How does a binder cover a greasy patch that is ringed by charges? That is the problem posed by this site on a PIN family toxin, part of a toxin-antitoxin system from Cyanophyceae. Phenylalanines lie beside lysines, acidic side chains and stretches of loop backbone, and any polar group that loses its water needs a new partner.

The binder is a 116-residue nanobody, numbered sequentially along its chain rather than by an antibody scheme. Every structure and binding outcome here is computed, not measured.

Target: MINNMPKVVIDTNVILSALFFTKKVAKPRQMWHENQVIPLISQVTVAELIQVLAYPKFSLTVQEQEDLLADYIPFCETVKMPKILPIIPSCRDVNDEPFLLLALVGNADYLITGDDDLLSLQNSFTCSIITVNQFLSLSD

Starting nanobody: QLQLVESGGGLVQAGGSLRLSCTASGSSDIMGWFRQGPGKEREFVAIIRVSGGYTYYVDSVKGRFTISRDNAKNTLYLQMNSLKSEDTAVYYCAAARFHPSRDDYWGKGTRVTVSS

Predicted starting complex, target first:
């Protein structure tokens, strides 16, 4: 068995569910806590995560937001996005483009998402686009 | 400790509907539904912020499932419409508290079987 730690891009909703619920669904959070993967971040994808955690309807205090981020960001590898961005497949939702760009620039092995628009791009993208369940099934 | 009791699961034909309920013994900050299909890991379905009612869904259920809460009854709901065979799973109610420290609580689950 080859013991590489794959580089992964994880969409925001997968990260949120793993940060809010840590018992019984430990495997997604364990991916980065137990060094099973290296999650990649960019300035844009981190800003989205911070913006979502700061949504007024979540009513999270600044300390709660910082505690949740501390559970993820220190495990990530930061990818510096170039001034001239590579060409990516067209997305129906422009807000998905930062994840595709990050996966391409960072040479990610997987983009982990529950978004059907992103999953539909698998045949036109070099990085494997899979669900959390598909990723966890590969390690069986 | 926070106790969560699910109900409303059962056998339903594809295209049909079910409503799941979860009664909580106390308060929490976020509640949600997860599911575990045969031979799969438990996966996220939907969450709701108890204060303010903000909701968030996995893409595969958007437009078909609706999460809601009755604050007076301390009860979480999942309305499942246009059910598909891939929705077959044990559905778990979950609740998260942030104070005094972050913790989460889980029900025993309710089984949903969608037949063709």
């Amino acid at each position: 068995m080859i013991n590489n730690m794959p580089k992964v891009v994880i969409d925001t909703n997968v990260i949120l569910s793993a940060l809010f619920f840590t018992k019984k669904v430990a495997k997604p959070r364990q991916m980065w806590h137990e060094n099973q993967v290296i999650p990649l971040i960019s300035q844009v994808t981190v800003a989205e995560l911070i913006q979502v955690l700061a949504y007024p309807k979540f009513s999270l205090t600044v300390q709660e937001q910082e505690d949740l981020l501390a559970d993820y960001i220190p495990f990530c590898e930061t990818v510096k996005m170039p001034k001239i961005l590579p060409i990516i497949p067209s997305c129906r939702d422009v807000n998905d483009e930062p994840f595709l760009l990050l996966a391409l620039v960072g040479n990610a092995d997987y983009l982990i998402t529950g978004d059907d628009d992103l999953l539909s791009l698998q045949n036109s993208f070099t990085c494997s686009i899979i669900t959390v369940n598909q990723f966890l099934s590969l390690s069986d | 400790q926070l106790q969560l009791v699910e109900s409303g699961g059962g056998l339903v034909q594809a295209g049909g509907s079910l409503r799941l309920s979860c009664t909580a013994s106390g308060s929490s900050d976020i509640m949600g539904w997860f599911r575990q299909g045969p031979g799969k890991e438990r996966e996220f379905v939907a969450i709701i912020r108890v204060s303010g009612g903000y909701t968030y869904y996995v893409d595969s259920v958007k437009g078909r499932f609706t999460i809601s809460r009755d604050n007076a009854k301390n009860t979480l709901y999942l309305q499942m419409n246009s059910l598909k065979s891939e929705d077959t799973a044990v559905y778990y109610c979950a609740a998260a508290r942030f104070h005094p420290s972050r913790d989460d609580y889980w029900g025993k689950g309710t089984r949903v079987t969608v037949s063709s």

In the starting model, the binder's I30, F34, I47, A94, A96, D104 and W106 gather around the target's F21. The binder's R49 and Y54 lie against a second target loop, around F58. Each step mutates the nanobody and is compared with the best design so far.

Step 1 is I47→V + R102→Y, and its predicted effect is to weaken binding. Beforehand, I47 rests against the target's F20 and F21, while R102 forms a salt bridge with target D71 and a hydrogen bond to the backbone of target L19. The variant cannot be placed reliably on the toxin, so its new contacts are unknown. Either mutation could be responsible, and neither is kept.

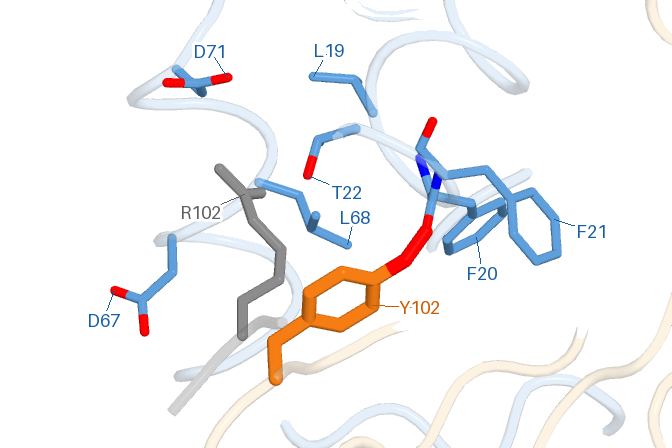
R102→Y, with the old side chain in gray, the new one in orange and target residues, including L19, L68 and D71, in blue. Each close-up shows one of several predicted models, with close polar atoms joined by dashes; a bond that most other predictions lack is treated as absent in the text.

For step 2, G32→D + Y54→S, we'd expect weaker binding than the starting design's. G32 only grazes the target's F21, and Y54 lies against target Y55, K57 and F58. No dependable complex emerges for the variant. Putting a carboxylate beside a phenylalanine is a plausible cost, though the pair doesn't separate that from losing the tyrosine ring.

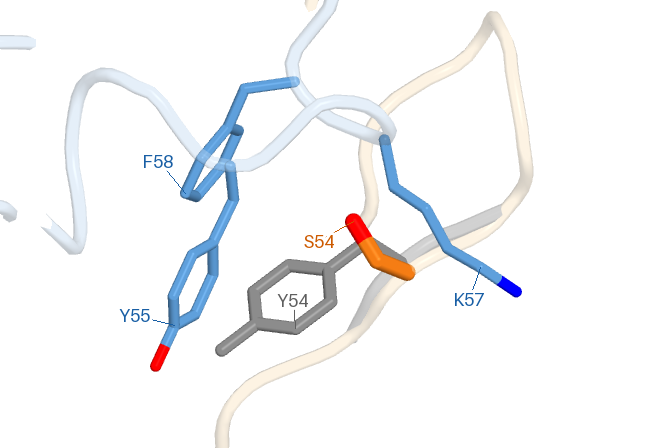
Y54→S, laid onto the earlier design's pose, beside target Y55, K57 and F58.

With R102→W alone, step 3 is predicted to hold the target more loosely. Where the tryptophan would sit is uncertain, but it cannot replace the arginine's salt bridge to target D71. Arginine also touches target L68 and bonds to the L19 backbone, and together these benefits appear to outweigh its closeness to the target's positive R29.

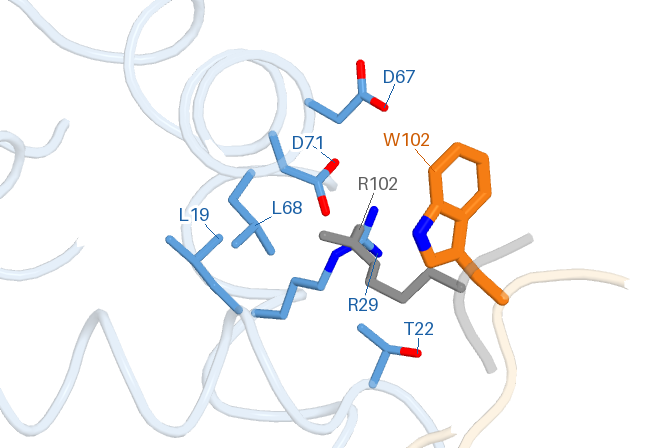
R102→W, overlaid on the earlier design's pose, with target L19, R29, L68 and D71.

Modelled binding strength for step 4, D104→R, seems lower than for the best design so far. The aspartate nestles against the target's F21, T22 and K23, hydrogen bonding to the T22 side chain and to the backbone of T22 and K23. The arginine variant has no trustworthy placement. A short hydrogen bond acceptor probably suits this loop better than a long, positive donor.

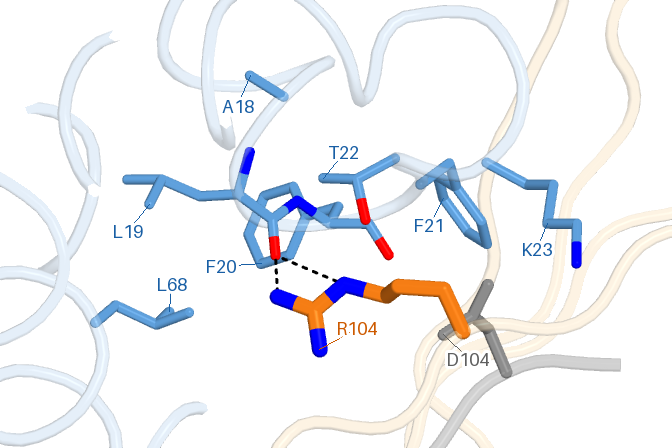
D104→R next to target F21, T22 and K23.

The bottom line on step 5, Y54→G, is that predicted binding is about unchanged. The tyrosine's packing against target Y55, K57 and F58 gives way to a faint touch on K57. Despite the surface it covers, the ring seems to bring little net benefit in this setting. The starting design stays in place.

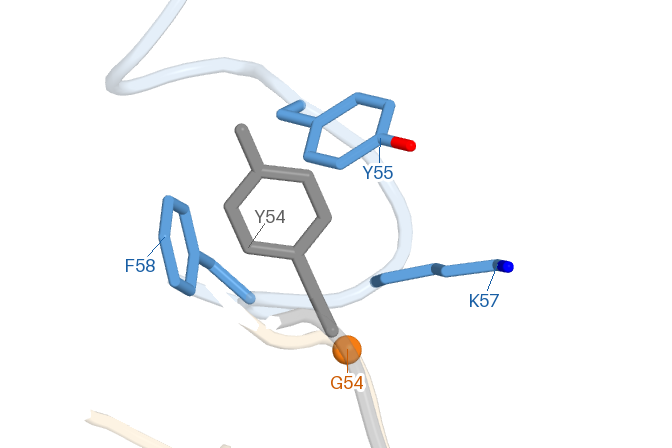
Y54→G beside target Y55, K57 and F58.

The binder with Y56→L + F98→L, step 6, is a far stronger predicted hit than the best design so far. Y56 touches and hydrogen bonds to target N13. Leucine gives up that bond but packs against target N13, L16 and F58, and the neighboring binder Y57 gains a backbone hydrogen bond to N13. Meanwhile, L98 only brushes the target's F20, L60 and E64, where F98 had packed.

The contacts suggest that leucine suits the largely nonpolar spot facing position 56, but the credit belongs to the pair. Both mutations are carried forward.

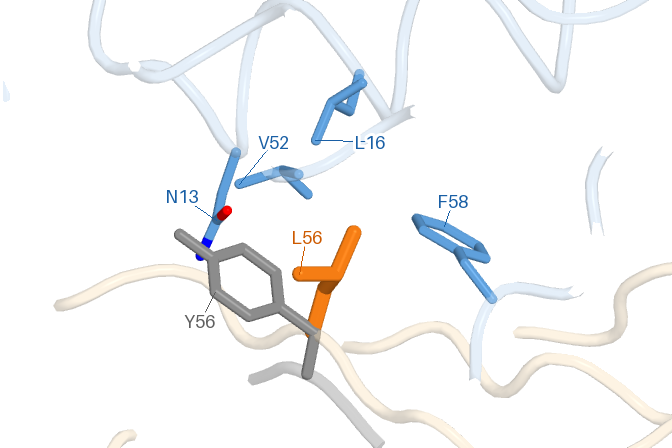
Y56→L among target N13, L16, V52 and F58.

What D103→F does in step 7 is weaken predicted binding sharply. D103 forms a salt bridge with the target's K23, which a phenyl ring cannot do. The variant's position on the toxin is unresolved, so the lost charge pair is a likely explanation rather than a demonstrated one.

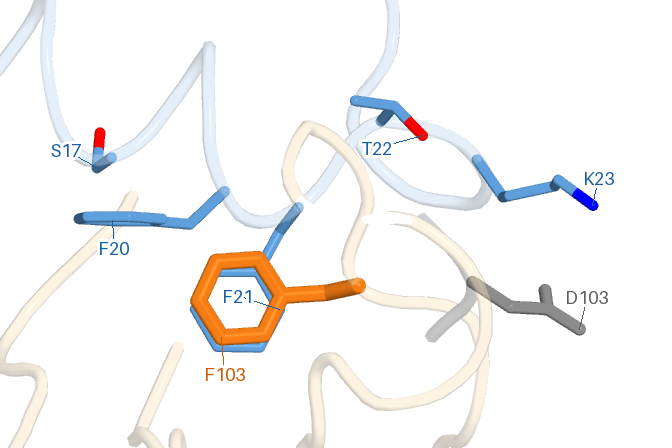
D103→F, laid onto the earlier design's pose, near target F21, T22 and K23.

For step 8, R49→I + L56→Q, we'd expect much weaker binding than from the best design so far. R49 hydrogen bonds to the backbone of target F58 and S59, and L56 sits against target N13, L16 and F58. The prediction offers no credible arrangement afterward. Isoleucine's side chain cannot make hydrogen bonds, and glutamine brings an amide to a greasy spot, so both may contribute.

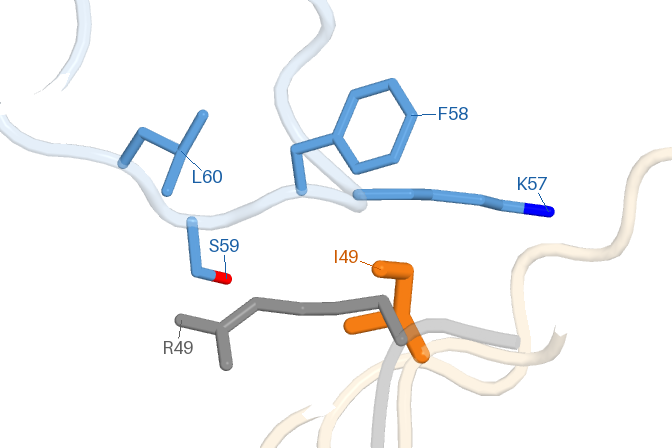
R49→I beside target K57, F58, S59 and L60.

With R49→N + Y54→G, step 9 is predicted to bind more tightly. N49 still packs against target F58 and bonds to its backbone, although the bond to target S59 goes. G54 and its binder neighbor G53 now both form backbone-to-backbone hydrogen bonds with target K57. Glycine's small size and flexibility may let the two main chains approach, an arrangement that the same mutation did not produce in step 5. Both mutations are kept.

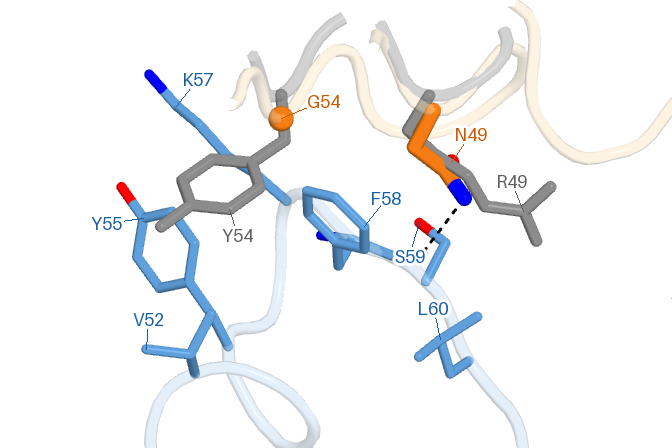
R49→N + Y54→G with target Y55, K57, F58 and S59.

Computed binding strength for step 10, S51→L + D104→Y, is far lower than for the best design so far. S51 has only a glancing contact with target S59, whereas D104 holds its hydrogen bonds to target T22 and K23. There is no reliable new geometry to inspect. Step 4 makes the loss of aspartate the main suspect, without clearing the leucine.

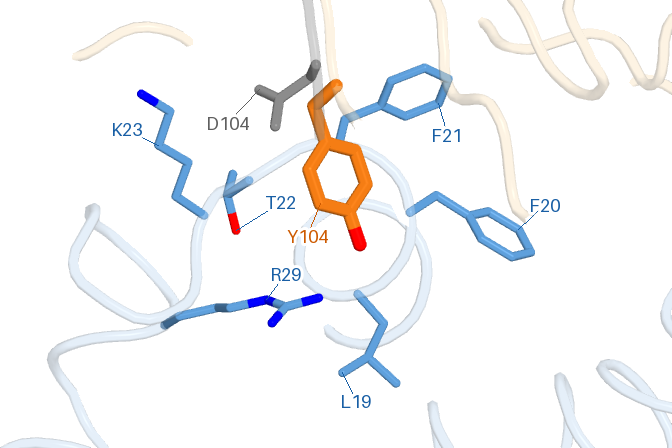
D104→Y near target F21, T22, K23 and R29.

Step 11, D104→S, comes down to much poorer predicted binding. Serine still lies against target F21 and hydrogen bonds to its backbone, but the bonds to target T22 and K23 disappear. Elsewhere, the binder's F34 and R42 lose target V25, and its I47 loses target S17. Being small and polar is evidently not enough here, which suggests that the loop favors the carboxylate itself.

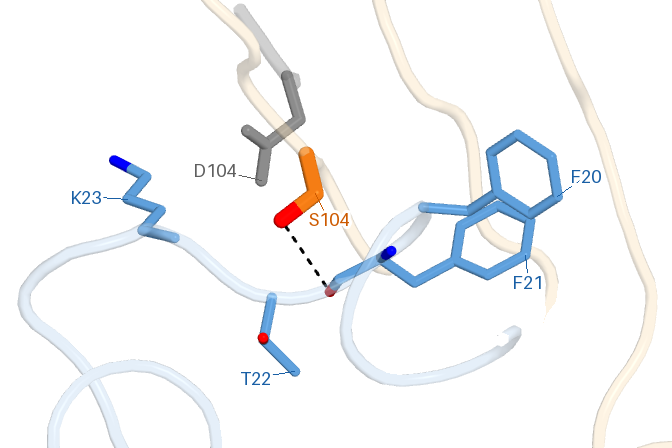
D104→S with target F20, F21, T22 and K23.

The binder with I30→V + R102→G, step 12, is a far weaker predicted hit. In the best design so far, I30 touches the target's F20, F21 and F58, and R102 reaches target L19, L68 and D71. Valine trims the first side chain and glycine removes the second. The model fails to settle on a complex, and the cost can't be divided between them.

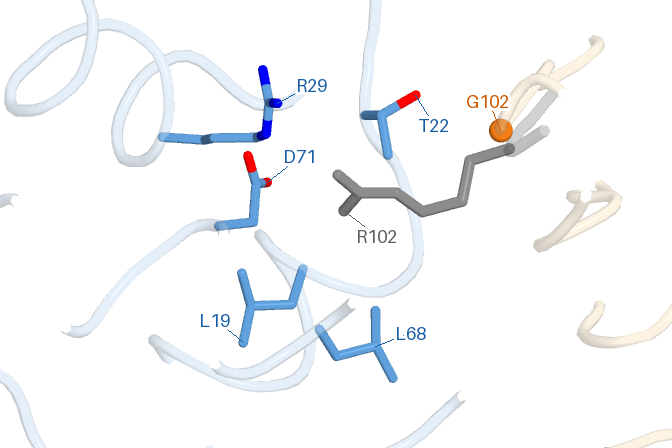
R102→G with target L19, R29, L68 and D71.

In step 13, the predicted effect of I47→V + D104→F is to weaken binding greatly. I47 had packed against target S17, F20 and F21, and D104 had bonded to target T22 and K23. The new contacts are too uncertain to describe. Phenylalanine has no side-chain acceptor for that loop, which fits the other results at position 104, though the shorter valine may also matter.

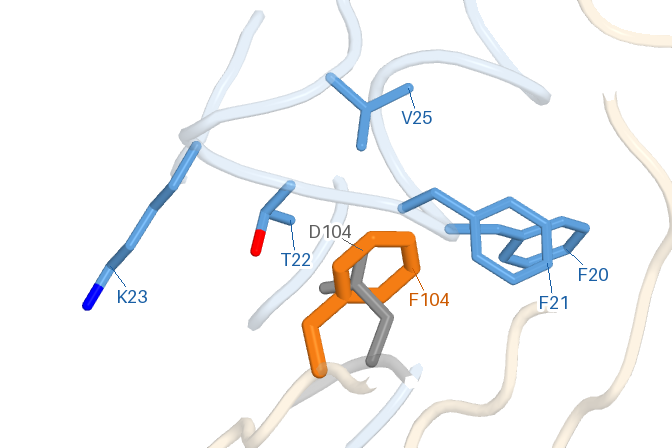
D104→F beside target F21, T22, K23 and V25.

For step 14, S51→N + R102→S, we'd expect far weaker binding. Position 51 skims target S59 with either side chain. S102, however, just reaches target T22, giving up the arginine's contacts with target L19, L68 and D71. Farther away, the binder's K40 and E43 lose target N133, and its S60 loses a backbone bond to target G114. The contacts point toward the missing arginine, in line with step 3.

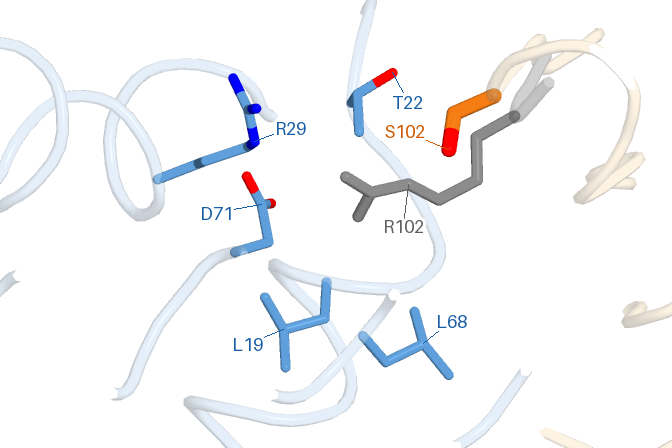
R102→S with target L19, T22, L68 and D71.

With N49→R, step 15 is predicted to grip the target more tightly. Arginine again hydrogen bonds to the backbone of both target F58 and S59, where asparagine reached only F58. Its length and extra donors probably let it span that stretch. The binder's D104 gains a backbone bond to target K23 and its W106 meets target A26, while some contacts go, including the bond from binder G53 to target K57.

The arginine is kept. This design differs from that of step 6 only by Y54→G, so the glycine that was neutral in the starting design appears helpful alongside L56 and L98.

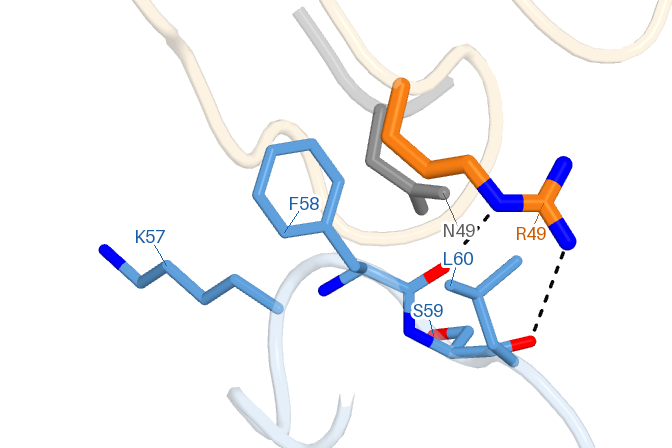
N49→R beside target K57, F58, S59 and L60.

Modelled binding strength for step 16, I47→V + L56→Y, is much lower than for the best design so far. V47 keeps target F21 but trades S17 and F20 for F58. Y56 packs against target V52 and F58, leaving N13 and L16. The binder's Y57 also loses its bond to target N13, and its I30 loses target F21. Shrinking one side chain while enlarging another seems to shift the fit across the hydrophobic patch.

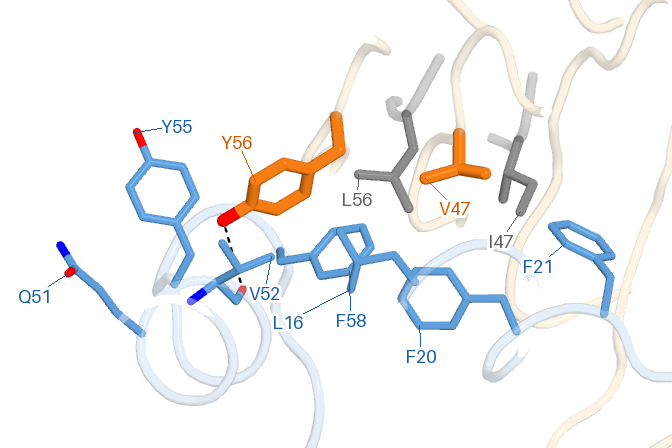
I47→V + L56→Y among target L16, F20, F21, V52 and F58.

The bottom line on step 17, T55→V + A95→T, is much poorer predicted binding. Before and after, position 55 hardly meets target F58 and position 95 hardly meets target F21. Elsewhere, binder D104 loses its backbone bond to target K23 and binder W106 loses target A26, but other packing appears. These contacts don't explain so large a drop.

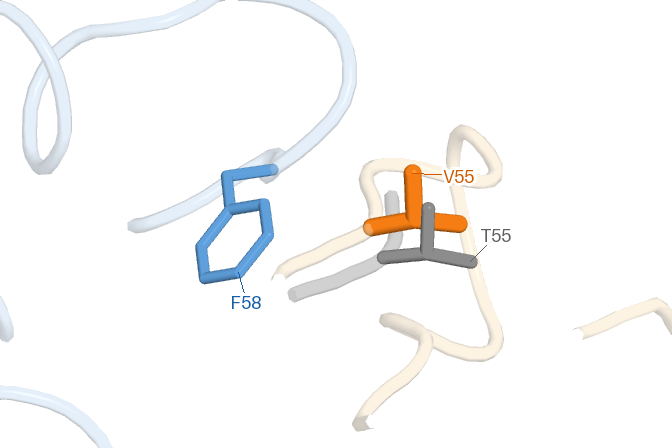
T55→V beside target F58.

The best design overall is the one from step 15. It carries Y54→G + Y56→L + F98→L, has a confidently modelled interface, and is predicted to bind far better than the start.

Final nanobody: QLQLVESGGGLVQAGGSLRLSCTASGSSDIMGWFRQGPGKEREFVAIIRVSGGGTLYVDSVKGRFTISRDNAKNTLYLQMNSLKSEDTAVYYCAAARLHPSRDDYWGKGTRVTVSS

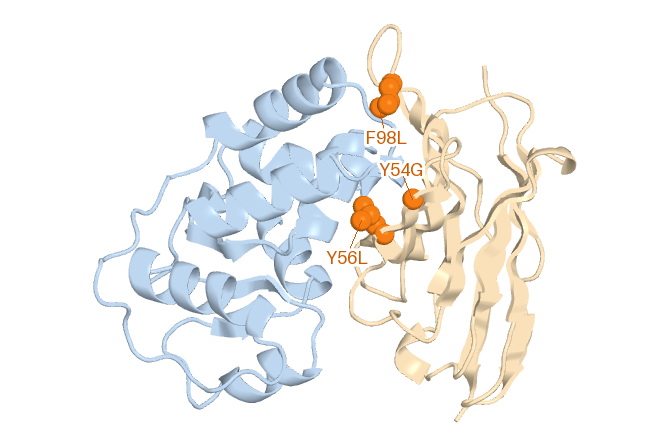
The whole final complex, with the target in pale blue, the binder in pale orange and the side chains that differ from the start as orange spheres.

What the predictions favor is a hydrophobic center with closely matched polar groups around it. The binder's I30, F34, I47, A94, A96 and W106 enclose the target's F21, with the two isoleucines also covering target F20. Every variant that shortens either isoleucine fares worse, though always alongside another mutation.

At the rim, the clearest preferences are for aspartate at binder position 104 to hydrogen bond with target T22 and K23, aspartate at 103 to pair with target K23, and arginine at 102 to reach target D71 and the L19 backbone. Around the target's F58, the favored combination is a long hydrogen bond donor at binder position 49, glycine at 54 for backbone pairing, and leucine at 56, whose gain comes jointly with leucine at 98.

The predictions argue against trading the charged residues at 102 to 104 for aromatic bulk, shrinking 102 or 104, or reversing the charge at 104. They also give reason for care at positions that scarcely touch the target, since changing binder residues 55 and 95 together carries a large predicted cost.